Nanobody variants against Cas2

The binder covers a largely hydrophobic face of β-strands, along with the neighbouring loops, on the bacterial CRISPR-associated endoribonuclease Cas2. It is a 119-residue nanobody (VHH) that reaches this surface with both its CDR loops and its framework.

Target sequence: MARRRHLIAYDIADERRLRRVVKVMESYGERLQYSVFLCDMSPGGLARWRSEILDVIDLSVDSVVVIDVGSPGQEDLTVIGAPRTLPRSGAMIV

Starting binder: QVQLVESGGGLVQAGGSLRLSCTASGRSVSSLIMAWFRQAPGKEREFLATVDGSRGSTYYMDSVKGRFTISRDKGKNTVYLQMDSLKPEDTAVYYCTAIDLSRGPSVYWGQGTQVTVSS

The two are predicted to dock like this:
Amino acid sequence: MARRRHLIAYDIADERRLRRVVKVMESYGERLQYSVFLCDMSPGGLARWRSEILDVIDLSVDSVVVIDVGSPGQEDLTVIGAPRTLPRSGAMIV
Amino acid sequence: QVQLVESGGGLVQAGGSLRLSCTASGRSVSSLIMAWFRQAPGKEREFLATVDGSRGSTYYMDSVKGRFTISRDKGKNTVYLQMDSLKPEDTAVYYCTAIDLSRGPSVYWGQGTQVTVSS
């Protein structure tokens, strides 16, 4: 159940929902930009994240994109500010 | 719907510089989140850097921070990756990616451009 690195970008149409989405994202990873996060998640973590995000967003007007950008590595020592290697990526639409 | 064409790859000596281009069609780069990846032989694809097209903010992974710079030319609908102080380990196929957060499927990939850094 190795963790995979995910690049997650979103566009949330409502300010209150946006703040709630950001709080969810902060519990899963690191903000890279205003609406872009990098999250290292196992398949179980991804499933939990998806459930939490779906509880917050309005699917008729909000958009979330998830790209699998690879393995953070066996050691997870990206920890000391060392860059993480970004292997093969995939995408999904929430 | 969005097409991306990378160019500018080639052979360069270690310590040299190279500028890659990614030209988009179908959407303005100002409406997209653009990203650069690379894939070396036998390795998984590596995320390098991203720019928010509307806000102009950038992020760089530590492996390339300080050496690589993203810039944009809105008139040409093009995003650039300036690569300085190149090392043999930068040898890879470089891919441009566009993330479109408007409606519908939202991730597009270019075909890649080869960069080879000789020692």

Numbering runs sequentially along each chain and follows no antibody scheme. All structures and outcomes here come from computational prediction, and none has been checked by experiment. Edits are always to the binder, and each variant is built on and compared with the incumbent, the best design up to that point.

1. S57N/T58S/Y59F changes three CDR2 residues. S57 makes a backbone hydrogen bond with target Q33, T58 grazes Q33, and Y59 rests on target L32. The variant scores level with the starting design, which remains the incumbent. N57 and F59 keep those contacts, and in a shifted pose binder E44 and T50 gain hydrogen bonds to target S71 and Q33. The edits probably pass because they preserve the backbone bond and the aromatic ring.

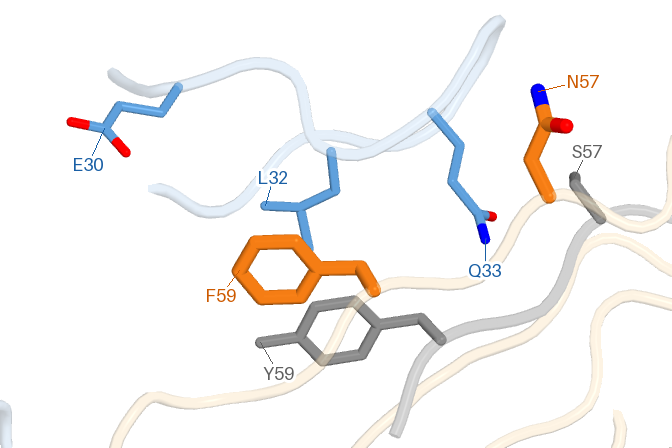
Y59F and S57N near E30, L32 and Q33, with old side chains in gray, new ones in orange and target residues in blue. The close-ups each come from a single predicted structure, whose polar contacts are dashed; only those that persist from model to model count as bonds in the text.

2. D52I/R55K/R103S removes an aspartate that skims target Q33, swaps the arginine lying against target Y34, and shortens a CDR3 residue with no steady contact. It scores far below the incumbent, and the model cannot place it reliably. Lysine keeps the charge but lacks the flat guanidinium group that suits an aromatic neighbour, although either of the other edits could be responsible.

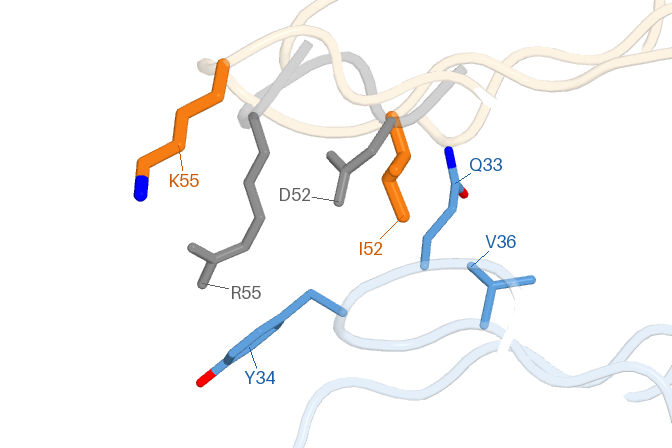
D52I and R55K overlaid on the incumbent's pose, with target Q33, Y34 and V36.

3. S106L enlarges a CDR3 serine that only brushes I93, near the target's C-terminus. The score falls far below the incumbent's, with no dependable binding mode. So slight a contact does not explain the loss; leucine may crowd the interface or disturb the shape of the loop.

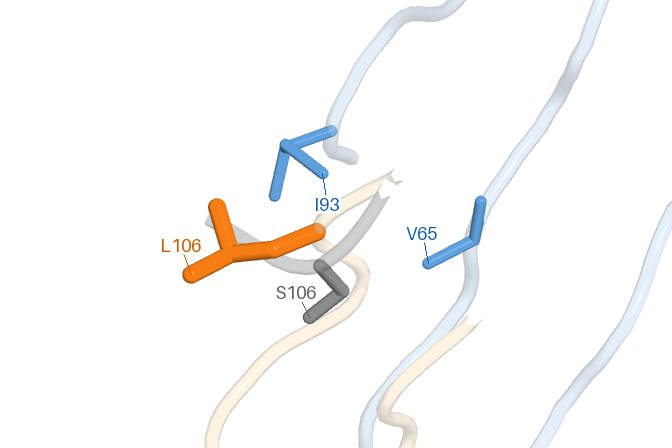
S106L overlaid on the incumbent's pose, with target V65 and I93.

4. R55F puts an aromatic ring in place of the CDR2 arginine that lies along target Y34. On its own, this edit scores far below the incumbent and leaves the placement uncertain. A ring might seem a natural partner for tyrosine, but the site appears to prefer arginine's combination of reach, charge and a planar tip.

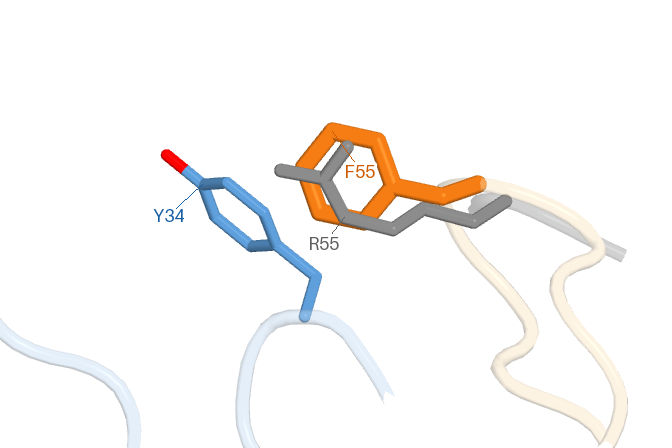
R55F beside target Y34.

5. V51R/R55L/P105W alters a valine marginally in contact with target Q33, the arginine on target Y34, and a CDR3 proline at the edge of target I93. The variant lands far below the incumbent, and no convincing complex forms. Losing R55 could be enough, as in variant 4, but the new charge at 51 and the bulk at 105 are also suspects.

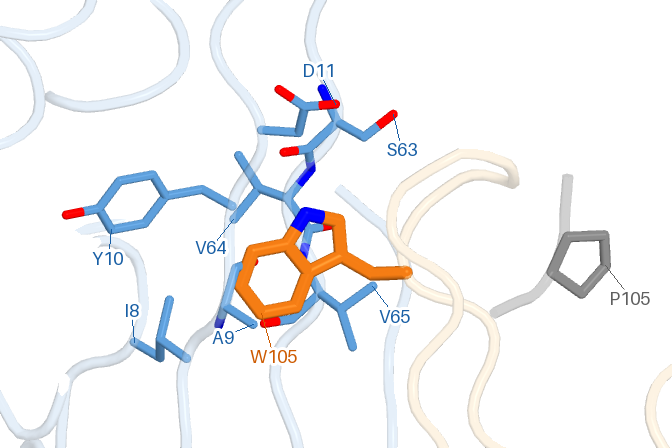
P105W overlaid on the incumbent's pose, with target A9, Y10, D11, S63 and V65.

6. D52H/L101F/P105G edits both CDR2 and CDR3. D52 and P105 make only glancing contacts with target Q33 and I93, while L101 sits against target A9, Y10, D11 and V65 and forms a backbone hydrogen bond with S63. This variant scores above the starting design and becomes the incumbent, with all three edits carried forward. H52 now leans on Y34, F101 covers the leucine's patch plus S63, and G105 lies loosely near S63, V65 and V79. The pose shifts: binder G104 takes over the backbone bond to S63, T50 gains a hydrogen bond to Q33, and S57 trades its backbone bond to Q33 for another hydrogen bond to that residue. The two new rings plausibly fit their surfaces better, though no edit is isolated.

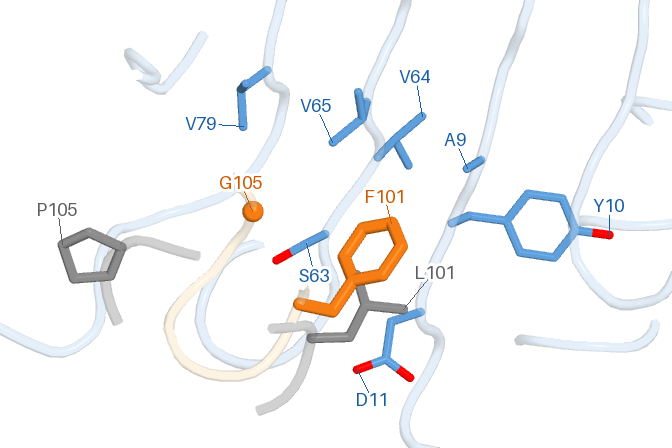
L101F and P105G with target A9, Y10, D11, S63, V65 and V79.

7. T50L/G105Y/Y108F replaces the CDR2 threonine that hydrogen-bonds to target Q33, the glycine near target S63, V65 and V79, and a CDR3 tyrosine with no lasting contact. The result is far below the incumbent, without a trustworthy pose. Leucine has no hydroxyl to offer Q33, and tyrosine may be too large for position 105.

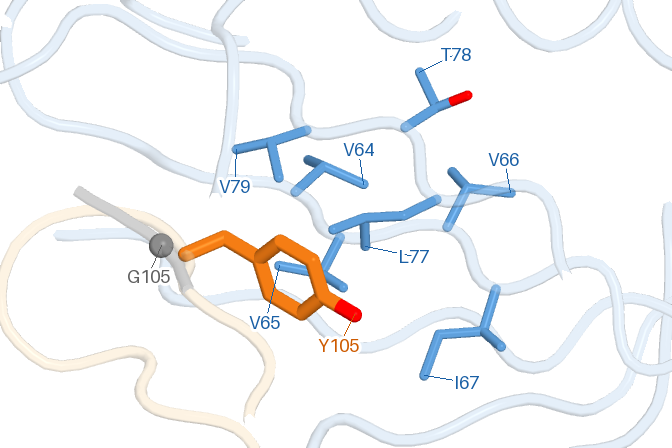
G105Y overlaid on the incumbent's pose, with target V65, I67, L77 and V79.

8. V51W/H52N/I99G changes the valine bordering target Q33, the histidine on target Y34, and a CDR3 isoleucine that contacts target A9 and V65. It scores far below the incumbent and fails to dock convincingly. Glycine would leave a gap over the hydrophobic strands and asparagine gives up the ring next to Y34; the effect of the tryptophan cannot be separated from these.

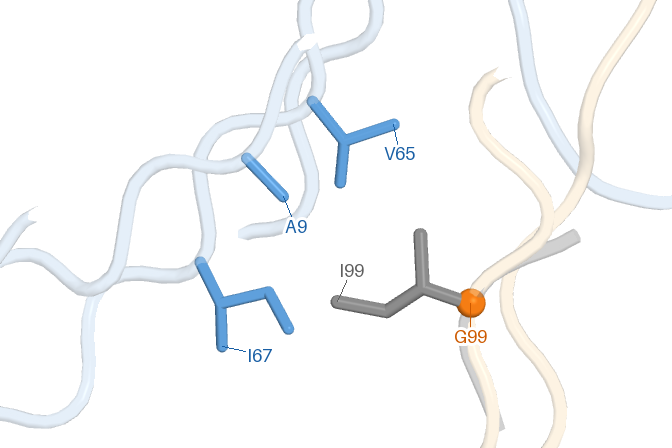
I99G overlaid on the incumbent's pose, with target A9, V65 and I67.

9. T50S/V51P/R103S involves the threonine bonded to target Q33, the valine next to it, and an arginine that just reaches target R84. The score drops far below the incumbent's, and the binder's position is unresolved. Serine keeps the hydroxyl but loses a methyl group, while proline removes a backbone NH and could distort the strand leading into CDR2.

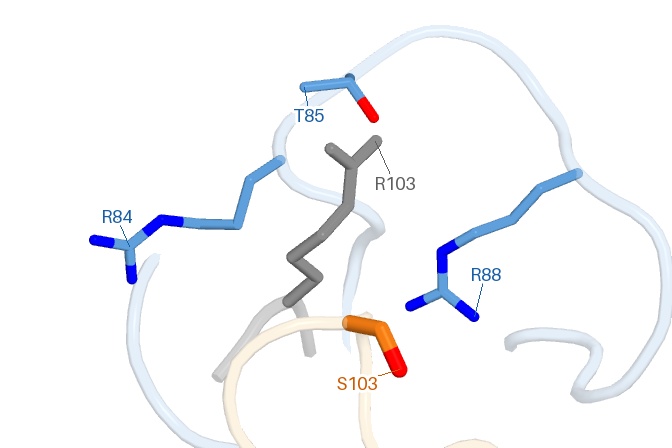
R103S overlaid on the incumbent's pose, with target R84, T85 and R88.

10. T50L/T58Y/G105E takes away the threonine paired with target Q33, a second threonine that skims target L32, and the glycine near target S63, V65 and V79. This combination scores far below the incumbent, with no settled pose. It shares the loss of the T50 hydroxyl with variant 7, and it also brings a charge close to two target valines, so either could contribute.

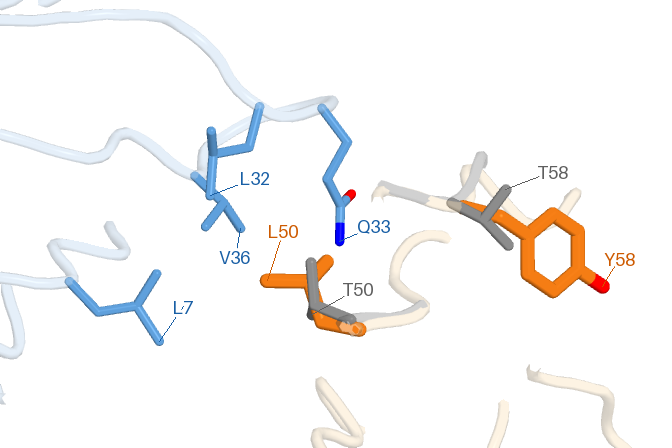
T50L and T58Y overlaid on the incumbent's pose, with target L7, L32, Q33 and V36.

11. Y59H/R103P/S106Q swaps the tyrosine on target L32 and two CDR3 residues in light contact with target R84 and A91. The variant comes in far below the incumbent, and its predicted placement is unreliable. Histidine is a smaller, more polar cover for leucine, proline constrains the loop, and glutamine enlarges a position where leucine already scores poorly. Any of these might matter.

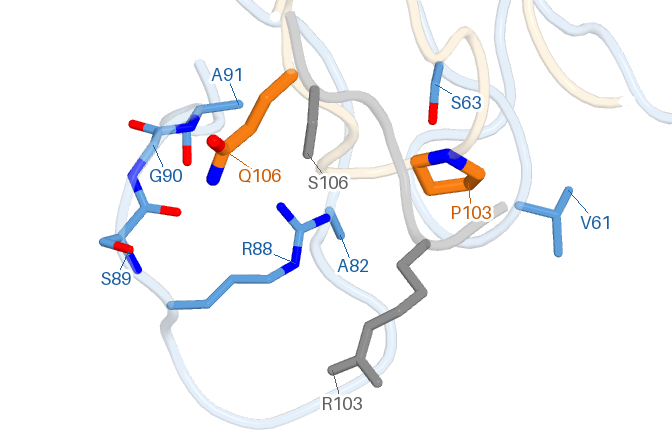
R103P and S106Q overlaid on the incumbent's pose, with target S63, A82, R88 and A91.

12. F101W enlarges the CDR3 ring nestled among target A9, Y10, D11, S63 and V65. It scores far below the incumbent, and the model finds no firm arrangement. Since both leucine and phenylalanine are accommodated here, the double ring of tryptophan probably exceeds the space available.

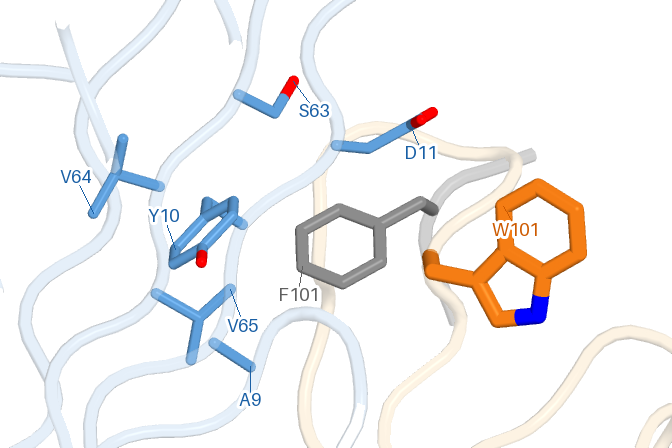
F101W overlaid on the incumbent's pose, with target A9, Y10, D11, S63 and V65.

13. Y59R exchanges the CDR2 ring covering target L32 for a long, charged side chain. The edit puts the score far below the incumbent's and leaves the complex ill-defined. Target E30 is close by, but any attraction to it seems not to replace the ring. Together with the tolerated phenylalanine in variant 1, this suggests that L32 needs a flat hydrophobic partner.

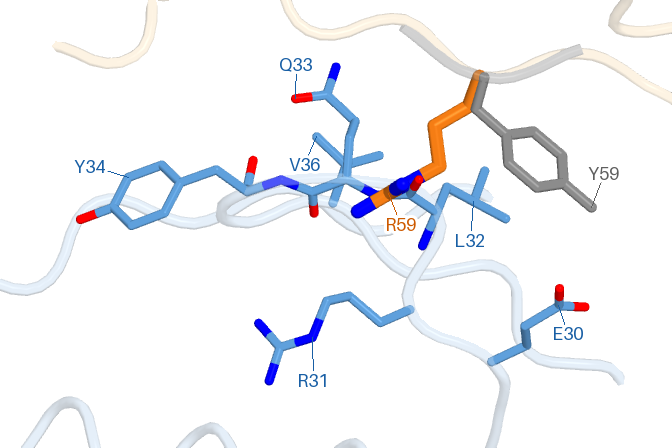
Y59R overlaid on the incumbent's pose, with target E30, L32 and Q33.

14. R55Q/G104L/G105V replaces the arginine on target Y34 and two CDR3 glycines, of which G104 bonds to target S63 through its backbone and G105 sits lightly by S63, V65 and V79. The variant scores far below the incumbent, with its docking in doubt. Besides the loss of R55, two branched side chains may prevent the turn that presents G104 to S63.

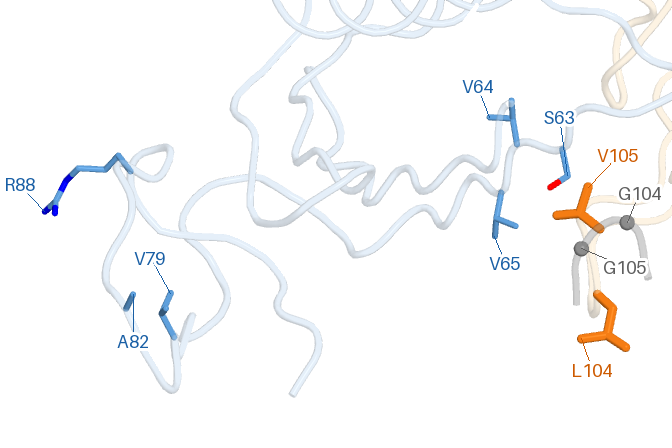
G105V and G104L with target S63, V65, V79 and A82.

15. V51Y places a large aromatic residue in CDR2, where valine has only a fringe contact with target Q33. It scores above the incumbent and takes its place. Y51 has no more contact with Q33 than valine does, and binder I99 loses its contact with target A9, so the contacts do not account for the gain. The tyrosine may act indirectly, by supporting the conformation of CDR2.

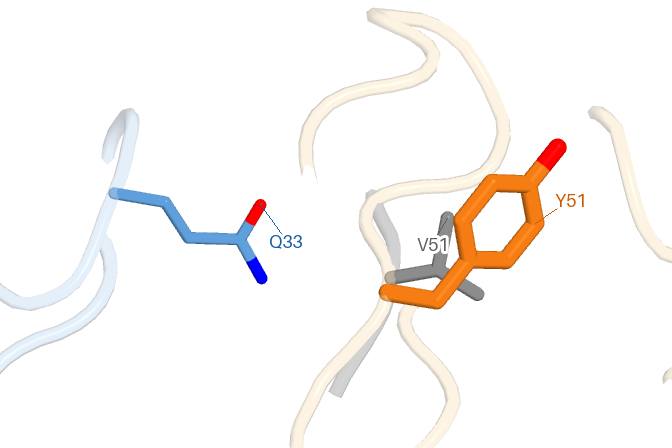
V51Y beside target Q33.

16. H52L removes a histidine that, in the new incumbent, lies against target Q33 and Y34 and makes a backbone hydrogen bond with Q33. The score is far below the incumbent's, and no credible pose emerges. Leucine could in principle keep a backbone bond, so the loss more likely reflects the flat, polar side chain that histidine offers to a glutamine and a tyrosine.

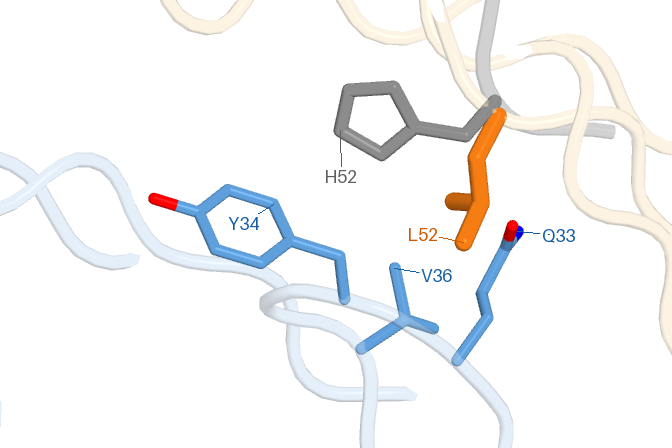
H52L overlaid on the incumbent's pose, with target Q33, Y34 and V36.

17. Y51Q/H52T/T58S changes the histidine on target Q33 and Y34 and two CDR2 residues that merely skirt Q33. This variant scores far below the incumbent and cannot be positioned with confidence. T58S is tolerated in variant 1, which points toward the loss of the rings at 51 and 52 without distinguishing between them.

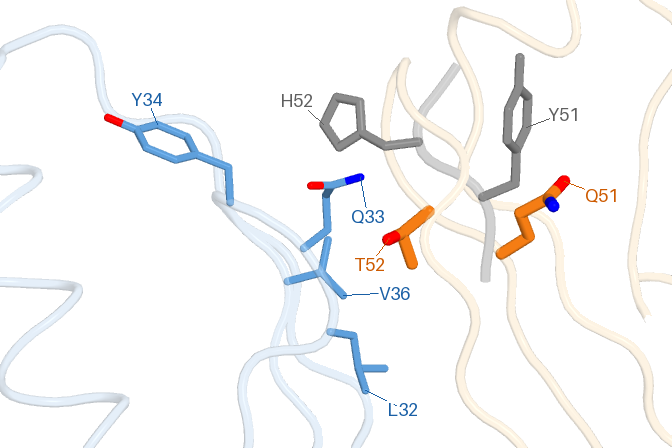
H52T and Y51Q with target L32, Q33, Y34 and V36.

18. T97L/G105P/Y108D edits two CDR3 residues that lack steady target contacts and restores the original proline in place of the glycine near target S63, V65 and V79. The variant scores above the incumbent and succeeds it, carrying all three edits. L97 now meets target I67, and P105 fits against S63, V79 and A82, while D108 has no steady contact. In the framework, W109 gains target Q74 and R45 loses P72. Added hydrophobic contact and a stiffer loop are plausible causes, though the credit cannot be divided. The return of proline also suggests that glycine is not essential to the gain in variant 6.

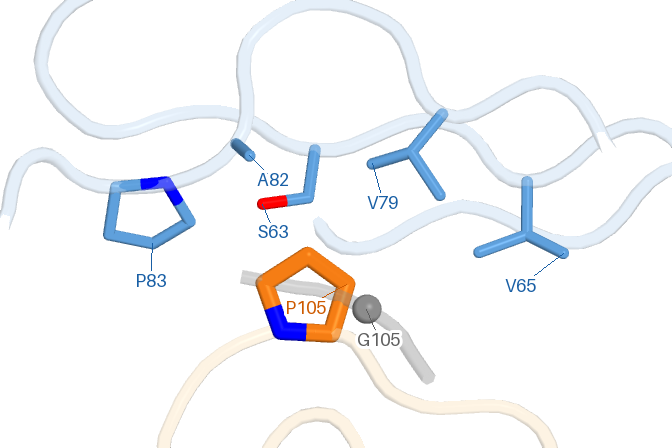
G105P with target S63, V65, V79 and A82.

19. Y51A/H52W/L97M alters the tyrosine at the margin of target Q33, the histidine on Q33 and Y34, and the leucine on target I67. It scores far below the incumbent, although it retains a defined pose. W52 still contacts Q33 and Y34 but lacks the backbone hydrogen bond, and M97 still reaches I67. Elsewhere, binder R55 loses Y34, S57 loses its bond to Q33, and V107 loses target V65. The larger ring may displace its CDR2 neighbours, or alanine may withdraw support from the loop.

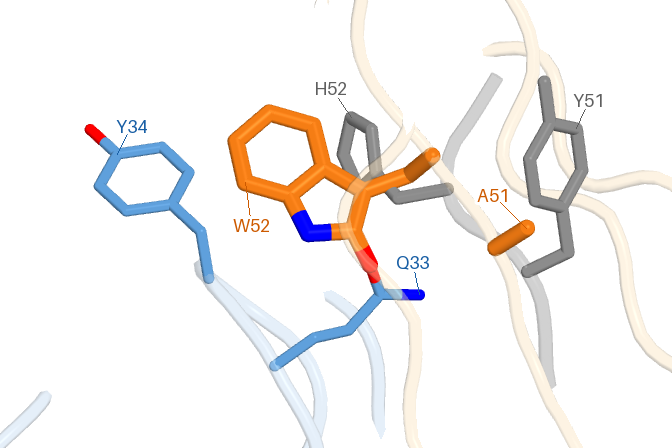
H52W and Y51A with target Q33 and Y34.

The best design overall is variant 18, which scores far above the start and has a confidently predicted interface. Its net edits are V51Y/D52H/T97L/L101F/Y108D.

Final binder: QVQLVESGGGLVQAGGSLRLSCTASGRSVSSLIMAWFRQAPGKEREFLATYHGSRGSTYYMDSVKGRFTISRDKGKNTVYLQMDSLKPEDTAVYYCLAIDFSRGPSVDWGQGTQVTVSS

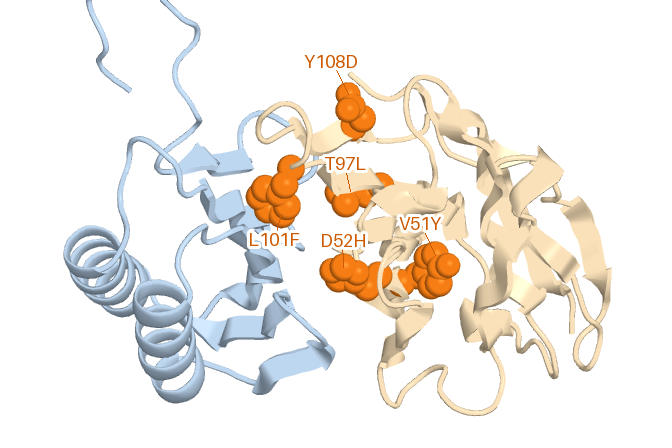
The final complex, with the target in pale blue, the binder in pale orange and side chains that differ from the start as orange spheres.

The predictions favor a binder that covers the target's strands with closely fitted hydrophobic side chains. In CDR3, L97, I99 and V107 share target I67, with the latter two also on V65. F101 fills the patch formed by A9, Y10, D11, S63 and V65, and a compact proline at 105 meets V79 and A82. Outside the edited positions, binder I33 covers target V36, and framework F37, F47 and M61 between them cover L7, L32, L38 and V69. Binder E44 forms a salt bridge with target R4, and R45 bonds to the backbone of V69 and S71.

Around target L32, Q33 and Y34, the predictions favor rings and polar groups in CDR2: T50 and S57 to hydrogen-bond with Q33, H52 and R55 against Y34, and an aromatic residue at 59 over L32, where the final tyrosine also bonds to E30. Tyrosine is preferred to valine at 51 despite its minimal contact.

The clearest edits to avoid are those that score far lower on their own: H52L, R55F, Y59R, F101W and S106L. Replacing T50, I99, R103 or G104, or putting a large or charged residue at 105, also looks unfavorable, though that evidence comes only from combined edits.